The site on this target, a DUF982 domain-containing protein from Rhizobium, poses a mixed chemical problem: an antibody Fv must cover nonpolar helical surfaces while accommodating the charged side chains and exposed backbone among them. All structures and binding effects described here are computed, and none has been tested experimentally.

Target sequence: MIRPPRHPTTIPSALSEIRIIFEEACERRGIVQTSSTADELAKPMLDGYASGLRDRQAFYVLADIYP

Starting Fv: VH: QVQLQESGPGLVKPSETLSLTCTVSGGSSDISVNHWGWIRQPPGKGLEWIGSILGGRVTLYNPSLKSRVTISVDTSKNQFSLKMNSMTAADTAVYYCARPSLHVGSFDDFVPTSMFRYWGQGTLVTVSS VL: QSALTQPPSVSGAPGQRVAISCTGSSAAILDGNYVHWYQQLPRTAPKLLIYGDSNRPSGVPDRFSGSQSGTSASLVITGLQPEDEADYFCQSLDESQPANVFGTGTKVTVL

Computed backbone of the complex, before any changes:
Amino acid sequence: MIRPPRHPTTIPSALSEIRIIFEEACERRGIVQTSSTADELAKPMLDGYASGLRDRQAFYVLADIYP
Amino acid sequence: QVQLQESGPGLVKPSETLSLTCTVSGGSSDISVNHWGWIRQPPGKGLEWIGSILGGRVTLYNPSLKSRVTISVDTSKNQFSLKMNSMTAADTAVYYCARPSLHVGSFDDFVPTSMFRYWGQGTLVTVSS
Amino acid sequence: QSALTQPPSVSGAPGQRVAISCTGSSAAILDGNYVHWYQQLPRTAPKLLIYGDSNRPSGVPDRFSGSQSGTSASLVITGLQPEDEADYFCQSLDESQPANVFGTGTKVTVL
């Protein structure tokens, strides 16, 4: 499925910040970013964003849920 | 496939606190790693999102209800709960537990607005003296 | 004051086409955000019908279709069937709060 473009002023900027938190969590835990383990780490963060979560500290909490 | 079931009292007195529980079972049902939500519908009216709990830890609430709502989990029972203080007649509604979800979940390929794919059957809560 | 406005009702005869609009009050709601649609049969929980503007979950007939443009989204039912008589709700994210918001709802009547 091809996704339509996101609203350029809101979604890409906030998503970039969340991606940084995800990448830091992968490095901290020794997880390869292209692995299936990394995908499982990303899902709760992306679901949180999609549910309206925008609090940066909360994404650090979500990044710690998966082993 | 995940299954959700609401439980709690059908009658609440004005000014009292509503307490509802949703029991989750089936596949992908681990309360502590998934996201869960509450939605309500006054009789004959539309749907209102109350709030969600994300990964069993992070809460989001509808700003219109935030001051009187608490969502929590009990991982030992695989349940999540809604408490709503200071109930009035306007809070009479069918209350649904639901699971927000993504269709695809990578940073390069996801729907950036949660959908509510799985719903409980709903429970009517009447606020009356 | 609802962020997503729908017509209260639409009607059609069996086999006809009906369309349901869902209009956002501002760009923070629909422009750049996806819209989902739910069907609610009488005395039942809502059921996901369309997600991500235009995608059908498994088991939803292809006579249901969705589209989105600007601050407006549309659900179209072609080949209208008696079992399509239900309430239909759109849903999206209001970025300004943020909050999940549902449309005002549309009753579809099959004549």

Numbering is sequential along each chain and follows no antibody scheme. Binder residues are labeled heavy-chain or light-chain; unlabeled numbered residues are the target's. The starting Fv serves as the best design so far, and changes carry forward only where stated.

The first candidate changes heavy-chain Leu54 to Gln, heavy-chain Leu60 to Tyr and light-chain Glu95 to Asp. Both leucines rest on Leu53, the second also on Ser51 and Gly52, and the glutamate pairs with Arg54. The changes are predicted to render the binder far less potent. No reliable complex emerges, and their individual effects cannot be separated.

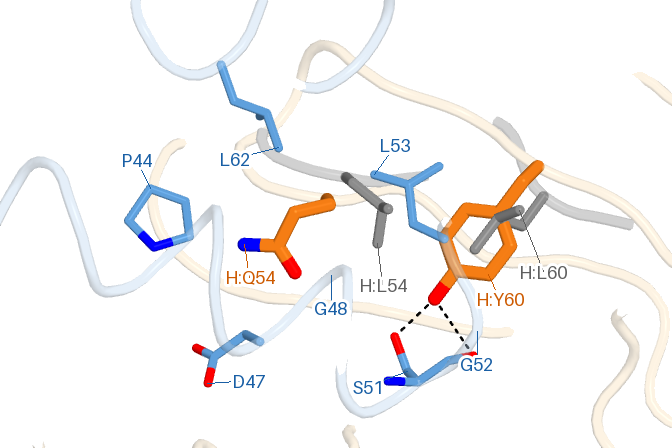
Heavy-chain Leu54 to Gln and Leu60 to Tyr near Ser51, Gly52 and Leu53, with old side chains gray, new ones orange and target residues blue. The close-ups each come from a single predicted structure, whose polar contacts are dashed; the text counts only contacts that most of the models share.

Light-chain Asn33 to Gly removes a side chain with no persistent target contact. This makes for an essentially unchanged binder in the model. The glycine backbone hydrogen bonds to His7, apparently with little net benefit.

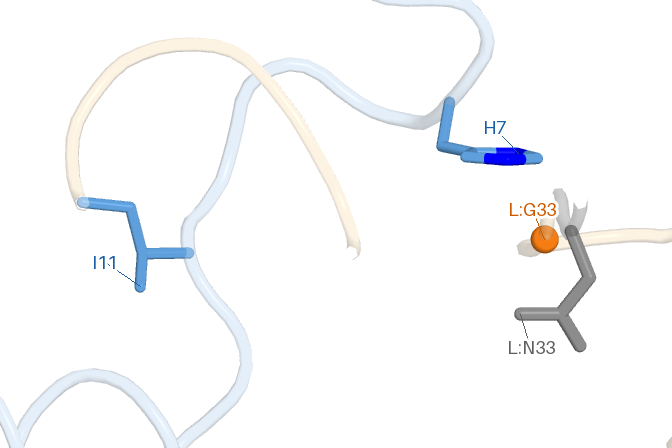
Light-chain Asn33 to Gly near His7 and Ile11.

Another candidate combines heavy-chain Phe110 to Met with light-chain Asp31 to Tyr and light-chain Leu93 to Val. The phenylalanine lies against Leu15, Leu46 and Tyr49, the aspartate grazes His7, and the leucine covers Gly52. Predicted binding deteriorates sharply. The binder has no dependable placement, possibly because two nonpolar contacts are reshaped together.

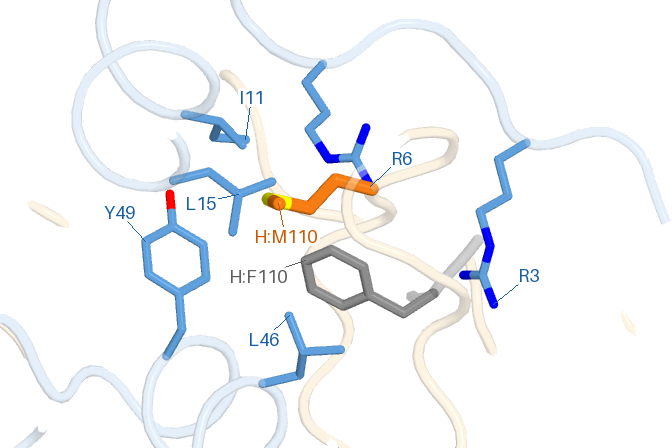
Heavy-chain Phe110 to Met, overlaid on the earlier pose, with Leu15, Leu46 and Tyr49.

Heavy-chain Val33 to Thr, heavy-chain Ser106 to Gly and heavy-chain Ser114 to Gln come together. The original residues respectively contact Tyr66, brush Leu46, and hydrogen bond to Ala50 and Ser51. The set renders the modeled binder much less potent. Its pose is uncertain; glutamine may be too long for serine's close hydrogen bonding, although that change is not isolated.

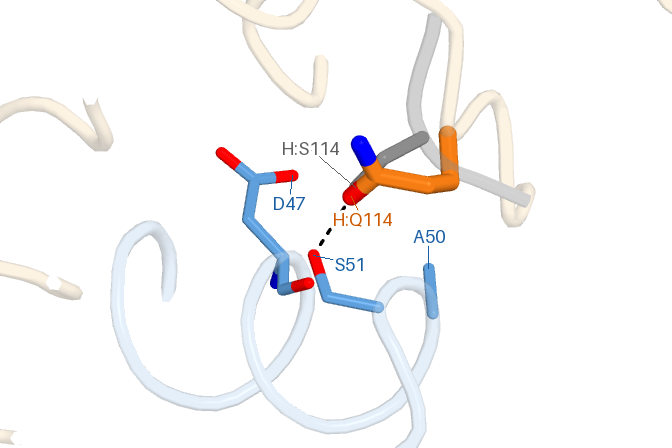
Heavy-chain Ser114 to Gln near Asp47, Ala50 and Ser51.

Heavy-chain Phe107 to Ile accompanies heavy-chain Asp109 to Lys and light-chain Gly32 to Ser. The ring sits among Leu15, Ile18, Arg19, Phe22, Ala42 and Leu46; the aspartate lacks a steady partner, and the glycine skims Arg6 and His7. This is expected to make for a far worse binder. No clear pose results, and an underfilled pocket is one possible cause.

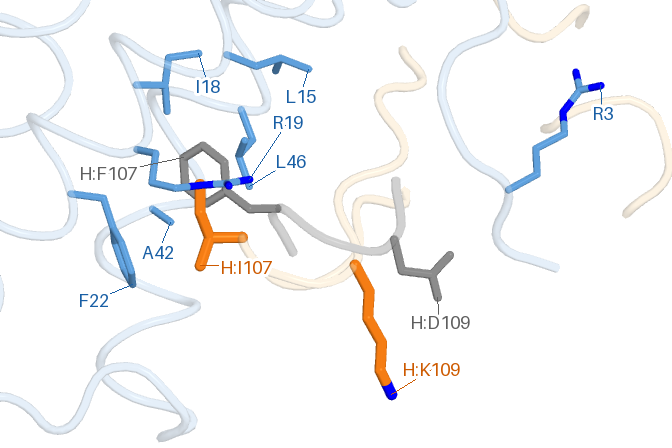
Heavy-chain Phe107 to Ile and Asp109 to Lys with Leu15, Arg19 and Phe22.

Heavy-chain Phe107 to Lys alters that same pocket residue alone. Relative to the best design so far, computed binding deteriorates greatly. The complex becomes ill defined, probably because a flexible, charged side chain is costly to bury where a flat hydrophobic ring fits.

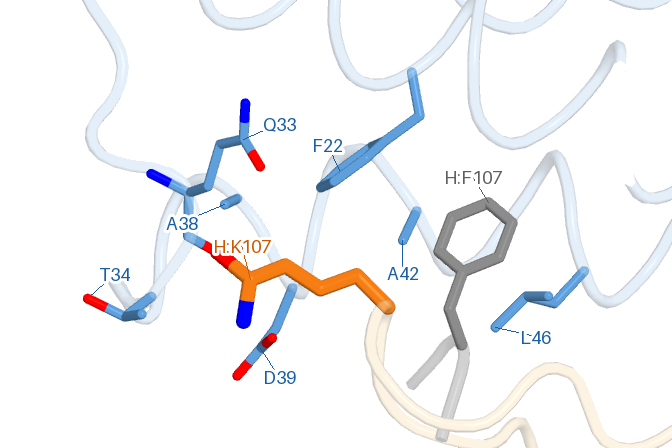
Heavy-chain Phe107 to Lys with Phe22, Ala42 and Leu46.

Heavy-chain Gly105 to Asp adds a carboxylate where CDR-H3 passes lightly over Asp39, Lys43 and Leu46. It is predicted to render the binder less potent. The aspartate finds no stable partner, heavy-chain Phe107 loses Ala42, and heavy-chain Ser114 trades a hydrogen bond to Ser51 for packing. The loop may need glycine's small size or flexibility.

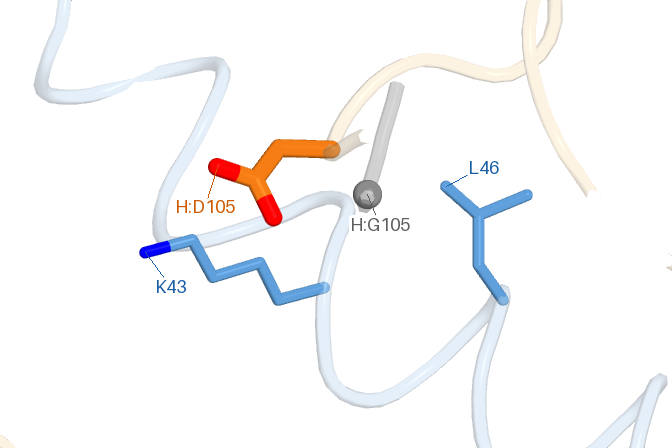
Heavy-chain Gly105 to Asp near Lys43 and Leu46.

Light-chain Leu93 to Val, now alone, shortens the side chain covering Gly52. This makes for a much worse binder in the model. No trustworthy pose remains, suggesting that leucine's reach and shape matter against exposed backbone. This change could suffice to explain the earlier combination containing it.

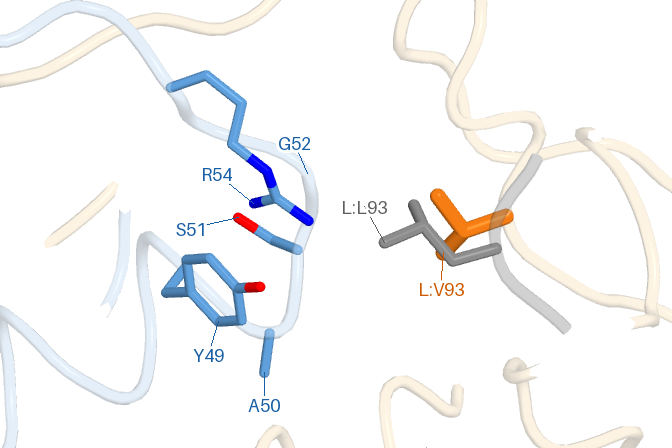
Light-chain Leu93 to Val near Ala50, Gly52 and Arg54.

Heavy-chain Ser114 to Asp joins light-chain Asn33 to His and light-chain Leu93 to Trp. The serine bonds to Ala50 and Ser51, the asparagine has no regular partner, and the leucine meets Gly52. Predicted binding falls steeply. The binder cannot be placed reliably, perhaps because added charge and bulk crowd one short target segment.

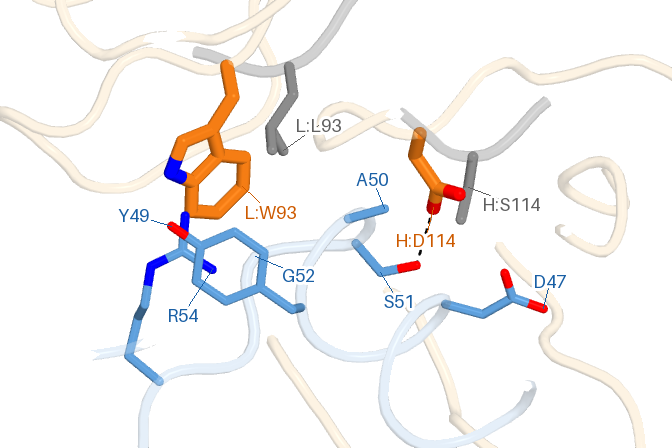
Heavy-chain Ser114 to Asp and light-chain Leu93 to Trp around Ala50, Ser51 and Gly52.

Heavy-chain Phe110 to Glu puts an acid in place of the ring against Leu15, Leu46 and Tyr49. It is predicted to render the binder more potent, and it carries forward in the new best design so far. The glutamate only grazes Arg6, while heavy-chain Pro112 occupies the nonpolar patch. Heavy-chain His35 switches its hydrogen bond from Pro44 to Asp47, heavy-chain Leu54 moves from Leu53 to Leu62, and the heavy-chain Gly55 backbone bonds to Tyr66. The gain seems to reflect this reseating more than any glutamate contact.

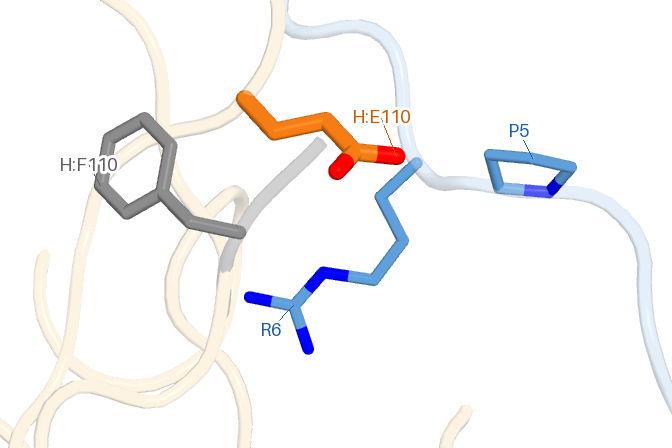
Heavy-chain Phe110 to Glu near Pro5 and Arg6, with the old binder overlaid on the new pose.

On this background, heavy-chain Val33 to Met is combined with light-chain Leu93 to Asn and light-chain Glu95 to Ile. The valine backbone bonds to Tyr66, the leucine lightly contacts the Gly52 region, and the glutamate pairs with Arg54. Together they make for a far worse modeled binder. Methionine touches Tyr66 without the hydrogen bond, asparagine makes only glancing contacts, and isoleucine cannot form the salt bridge. Both polar losses plausibly contribute.

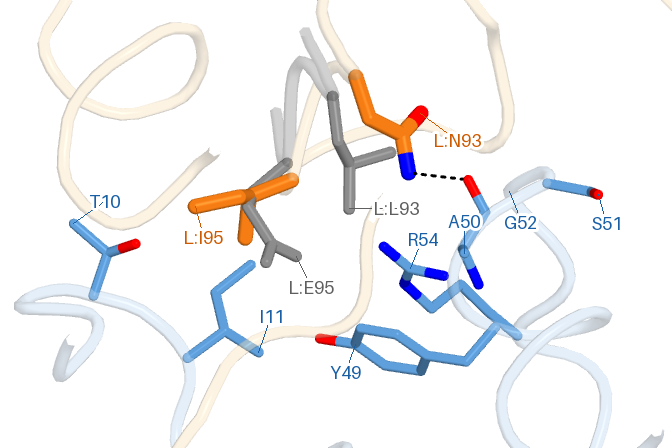
Light-chain Leu93 to Asn and Glu95 to Ile near Gly52 and Arg54.

Heavy-chain Pro112 to Ile replaces the residue nestled against Leu15, Leu46, Tyr49 and Ala50. Computed binding deteriorates severely. Isoleucine merely brushes Ala50, heavy-chain Val111 shifts onto Tyr49 and Ala50, and the backbone bonds to Tyr66 disappear. Proline's rigidity probably holds CDR-H3 in a shape that seats the other loops too.

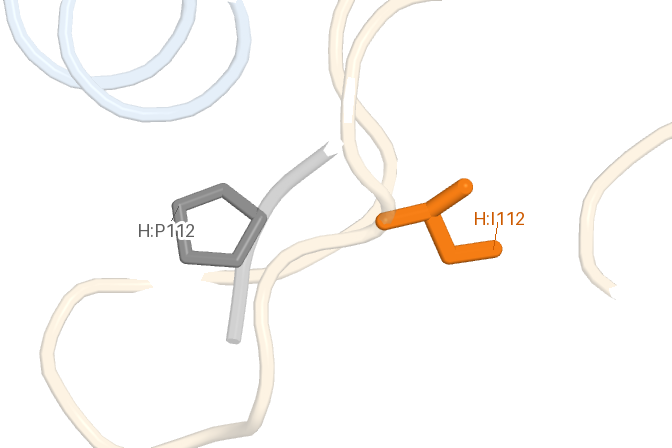
Heavy-chain Pro112 to Ile, with the old binder overlaid on the new pose.

Heavy-chain Val111 to Arg comes with heavy-chain Thr113 to Leu and light-chain Ser54 to Ala. The valine rests on Pro12, the threonine skims Ala50, and the serine has no lasting contact. These are expected to render the binder less potent. Leucine still skims Ala50 and alanine grazes Arg3, but the new arginine approaches Arg54, making charge repulsion a plausible contributor.

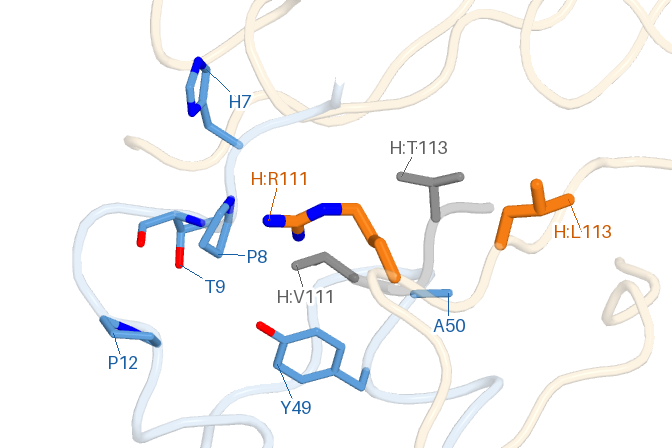
Heavy-chain Val111 to Arg and Thr113 to Leu with Pro12, Tyr49 and Ala50.

Heavy-chain Asp108 to Thr removes the charge paired with Arg19. This makes for a binder of about the same predicted strength, and it is not retained. Threonine lightly touches Ile11 and Arg19, and several contacts elsewhere revert to their starting arrangement. The salt bridge may add little, as is common where water competes for both charges.

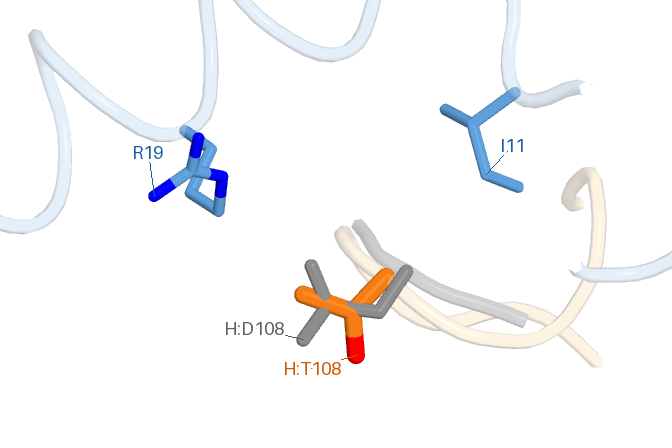
Heavy-chain Asp108 to Thr near Ile11 and Arg19.

Heavy-chain Val33 to Gly and heavy-chain Ser106 to Gly accompany light-chain Asp53 to Ser. The original residues respectively bond to Tyr66, brush Leu15 and Leu46, and form a salt bridge with Arg6. Modeled binding deteriorates sharply. The valine's hydrogen bond and the salt bridge vanish, and the glycines may loosen their loops, but no single cause is established.

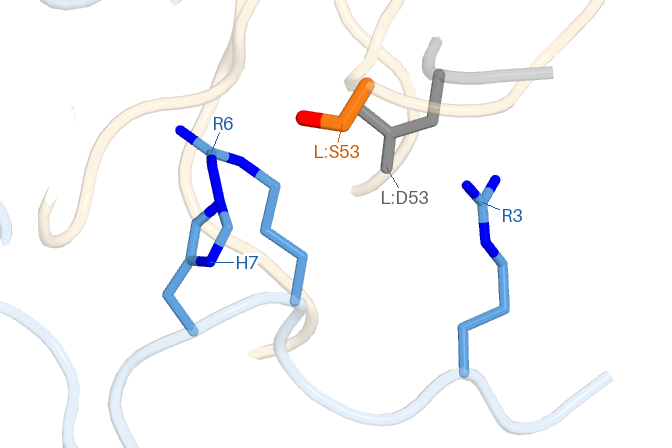
Light-chain Asp53 to Ser near Arg3, Arg6 and His7.

Heavy-chain Asp109 to Thr alters a residue in marginal contact with Pro8 and Ile11. It renders the modeled binder less potent. Threonine still grazes Ile11, but heavy-chain Gly55 loses Tyr66, heavy-chain Leu102 loses Lys43, and heavy-chain Pro112 loses Leu15. Local contacts explain little, so an indirect effect on loop shape seems likely.

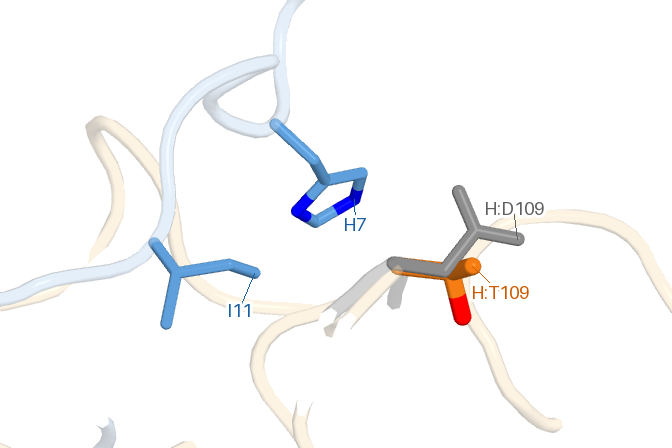
Heavy-chain Asp109 to Thr near His7 and Ile11.

Heavy-chain Gly55 to Pro changes the CDR-H2 residue whose backbone bonds to Tyr66. This is predicted to make for a far worse binder. No convincing complex forms, perhaps because proline lacks an amide hydrogen and cannot adopt many of glycine's conformations.

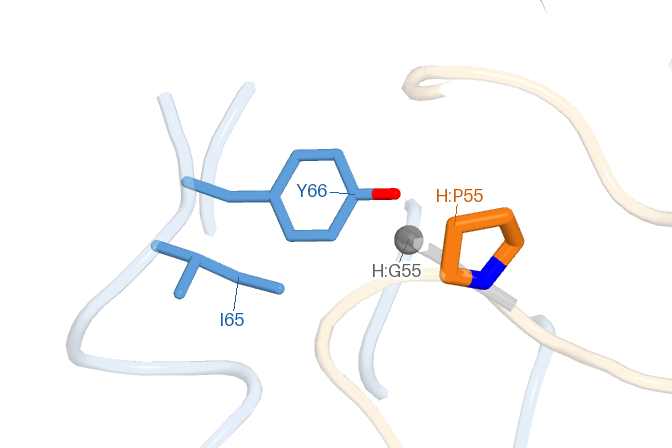
Heavy-chain Gly55 to Pro, overlaid on the earlier pose, with Ile65 and Tyr66.

Heavy-chain Leu60 to Asn is combined with light-chain Asn33 to Gly and light-chain Tyr34 to Arg. The leucine lies over Ser51, Gly52 and Leu53, while the light-chain pair engage Arg6 through a backbone hydrogen bond and packing, respectively. Relative to the best design so far, predicted binding improves, and all three changes are kept. The new asparagine bonds to the Ser51 backbone while still touching Leu53. Neither light-chain replacement holds a target contact, and light-chain Asp53 loses its salt bridge to Arg6. The new hydrogen bond offers a possible explanation, but the gain belongs to the set.

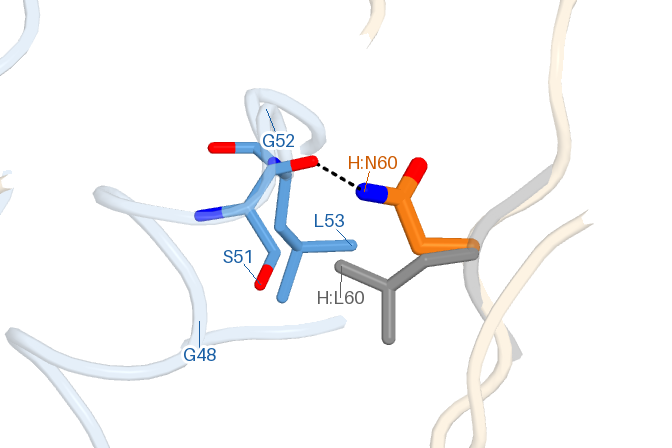
Heavy-chain Leu60 to Asn near Ser51, Gly52 and Leu53.

The best design overall carries heavy-chain Leu60 to Asn, heavy-chain Phe110 to Glu, light-chain Asn33 to Gly and light-chain Tyr34 to Arg. It is predicted to bind far better than the start, with a confidently modeled interface.

Final Fv: VH: QVQLQESGPGLVKPSETLSLTCTVSGGSSDISVNHWGWIRQPPGKGLEWIGSILGGRVTNYNPSLKSRVTISVDTSKNQFSLKMNSMTAADTAVYYCARPSLHVGSFDDEVPTSMFRYWGQGTLVTVSS VL: QSALTQPPSVSGAPGQRVAISCTGSSAAILDGGRVHWYQQLPRTAPKLLIYGDSNRPSGVPDRFSGSQSGTSASLVITGLQPEDEADYFCQSLDESQPANVFGTGTKVTVL

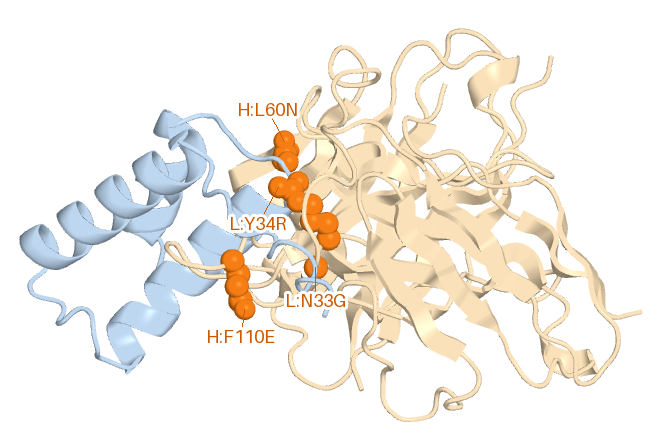
The final complex, with the target pale blue, the binder pale orange and side chains that differ from the start as orange spheres.

The predictions favor an aromatic ring at heavy-chain 107 in the pocket around Phe22, proline at heavy-chain 112 against Leu15 and Tyr49, leucine at light-chain 93 over Gly52, and glycine at heavy-chain 55 and 105. They prefer glutamate to phenylalanine at heavy-chain 110 and aspartate to threonine at heavy-chain 109, whereas the charge at heavy-chain 108 appears dispensable. Combined changes give weaker support to short hydrogen-bonding side chains at heavy-chain 60 and 114 beside Ser51, valine at heavy-chain 33 by Tyr66, and glutamate at light-chain 95 opposite Arg54. The models argue against placing charge in the aromatic pocket, replacing the residues that appear to shape the loops and, more tentatively, bringing positive charge near Arg54.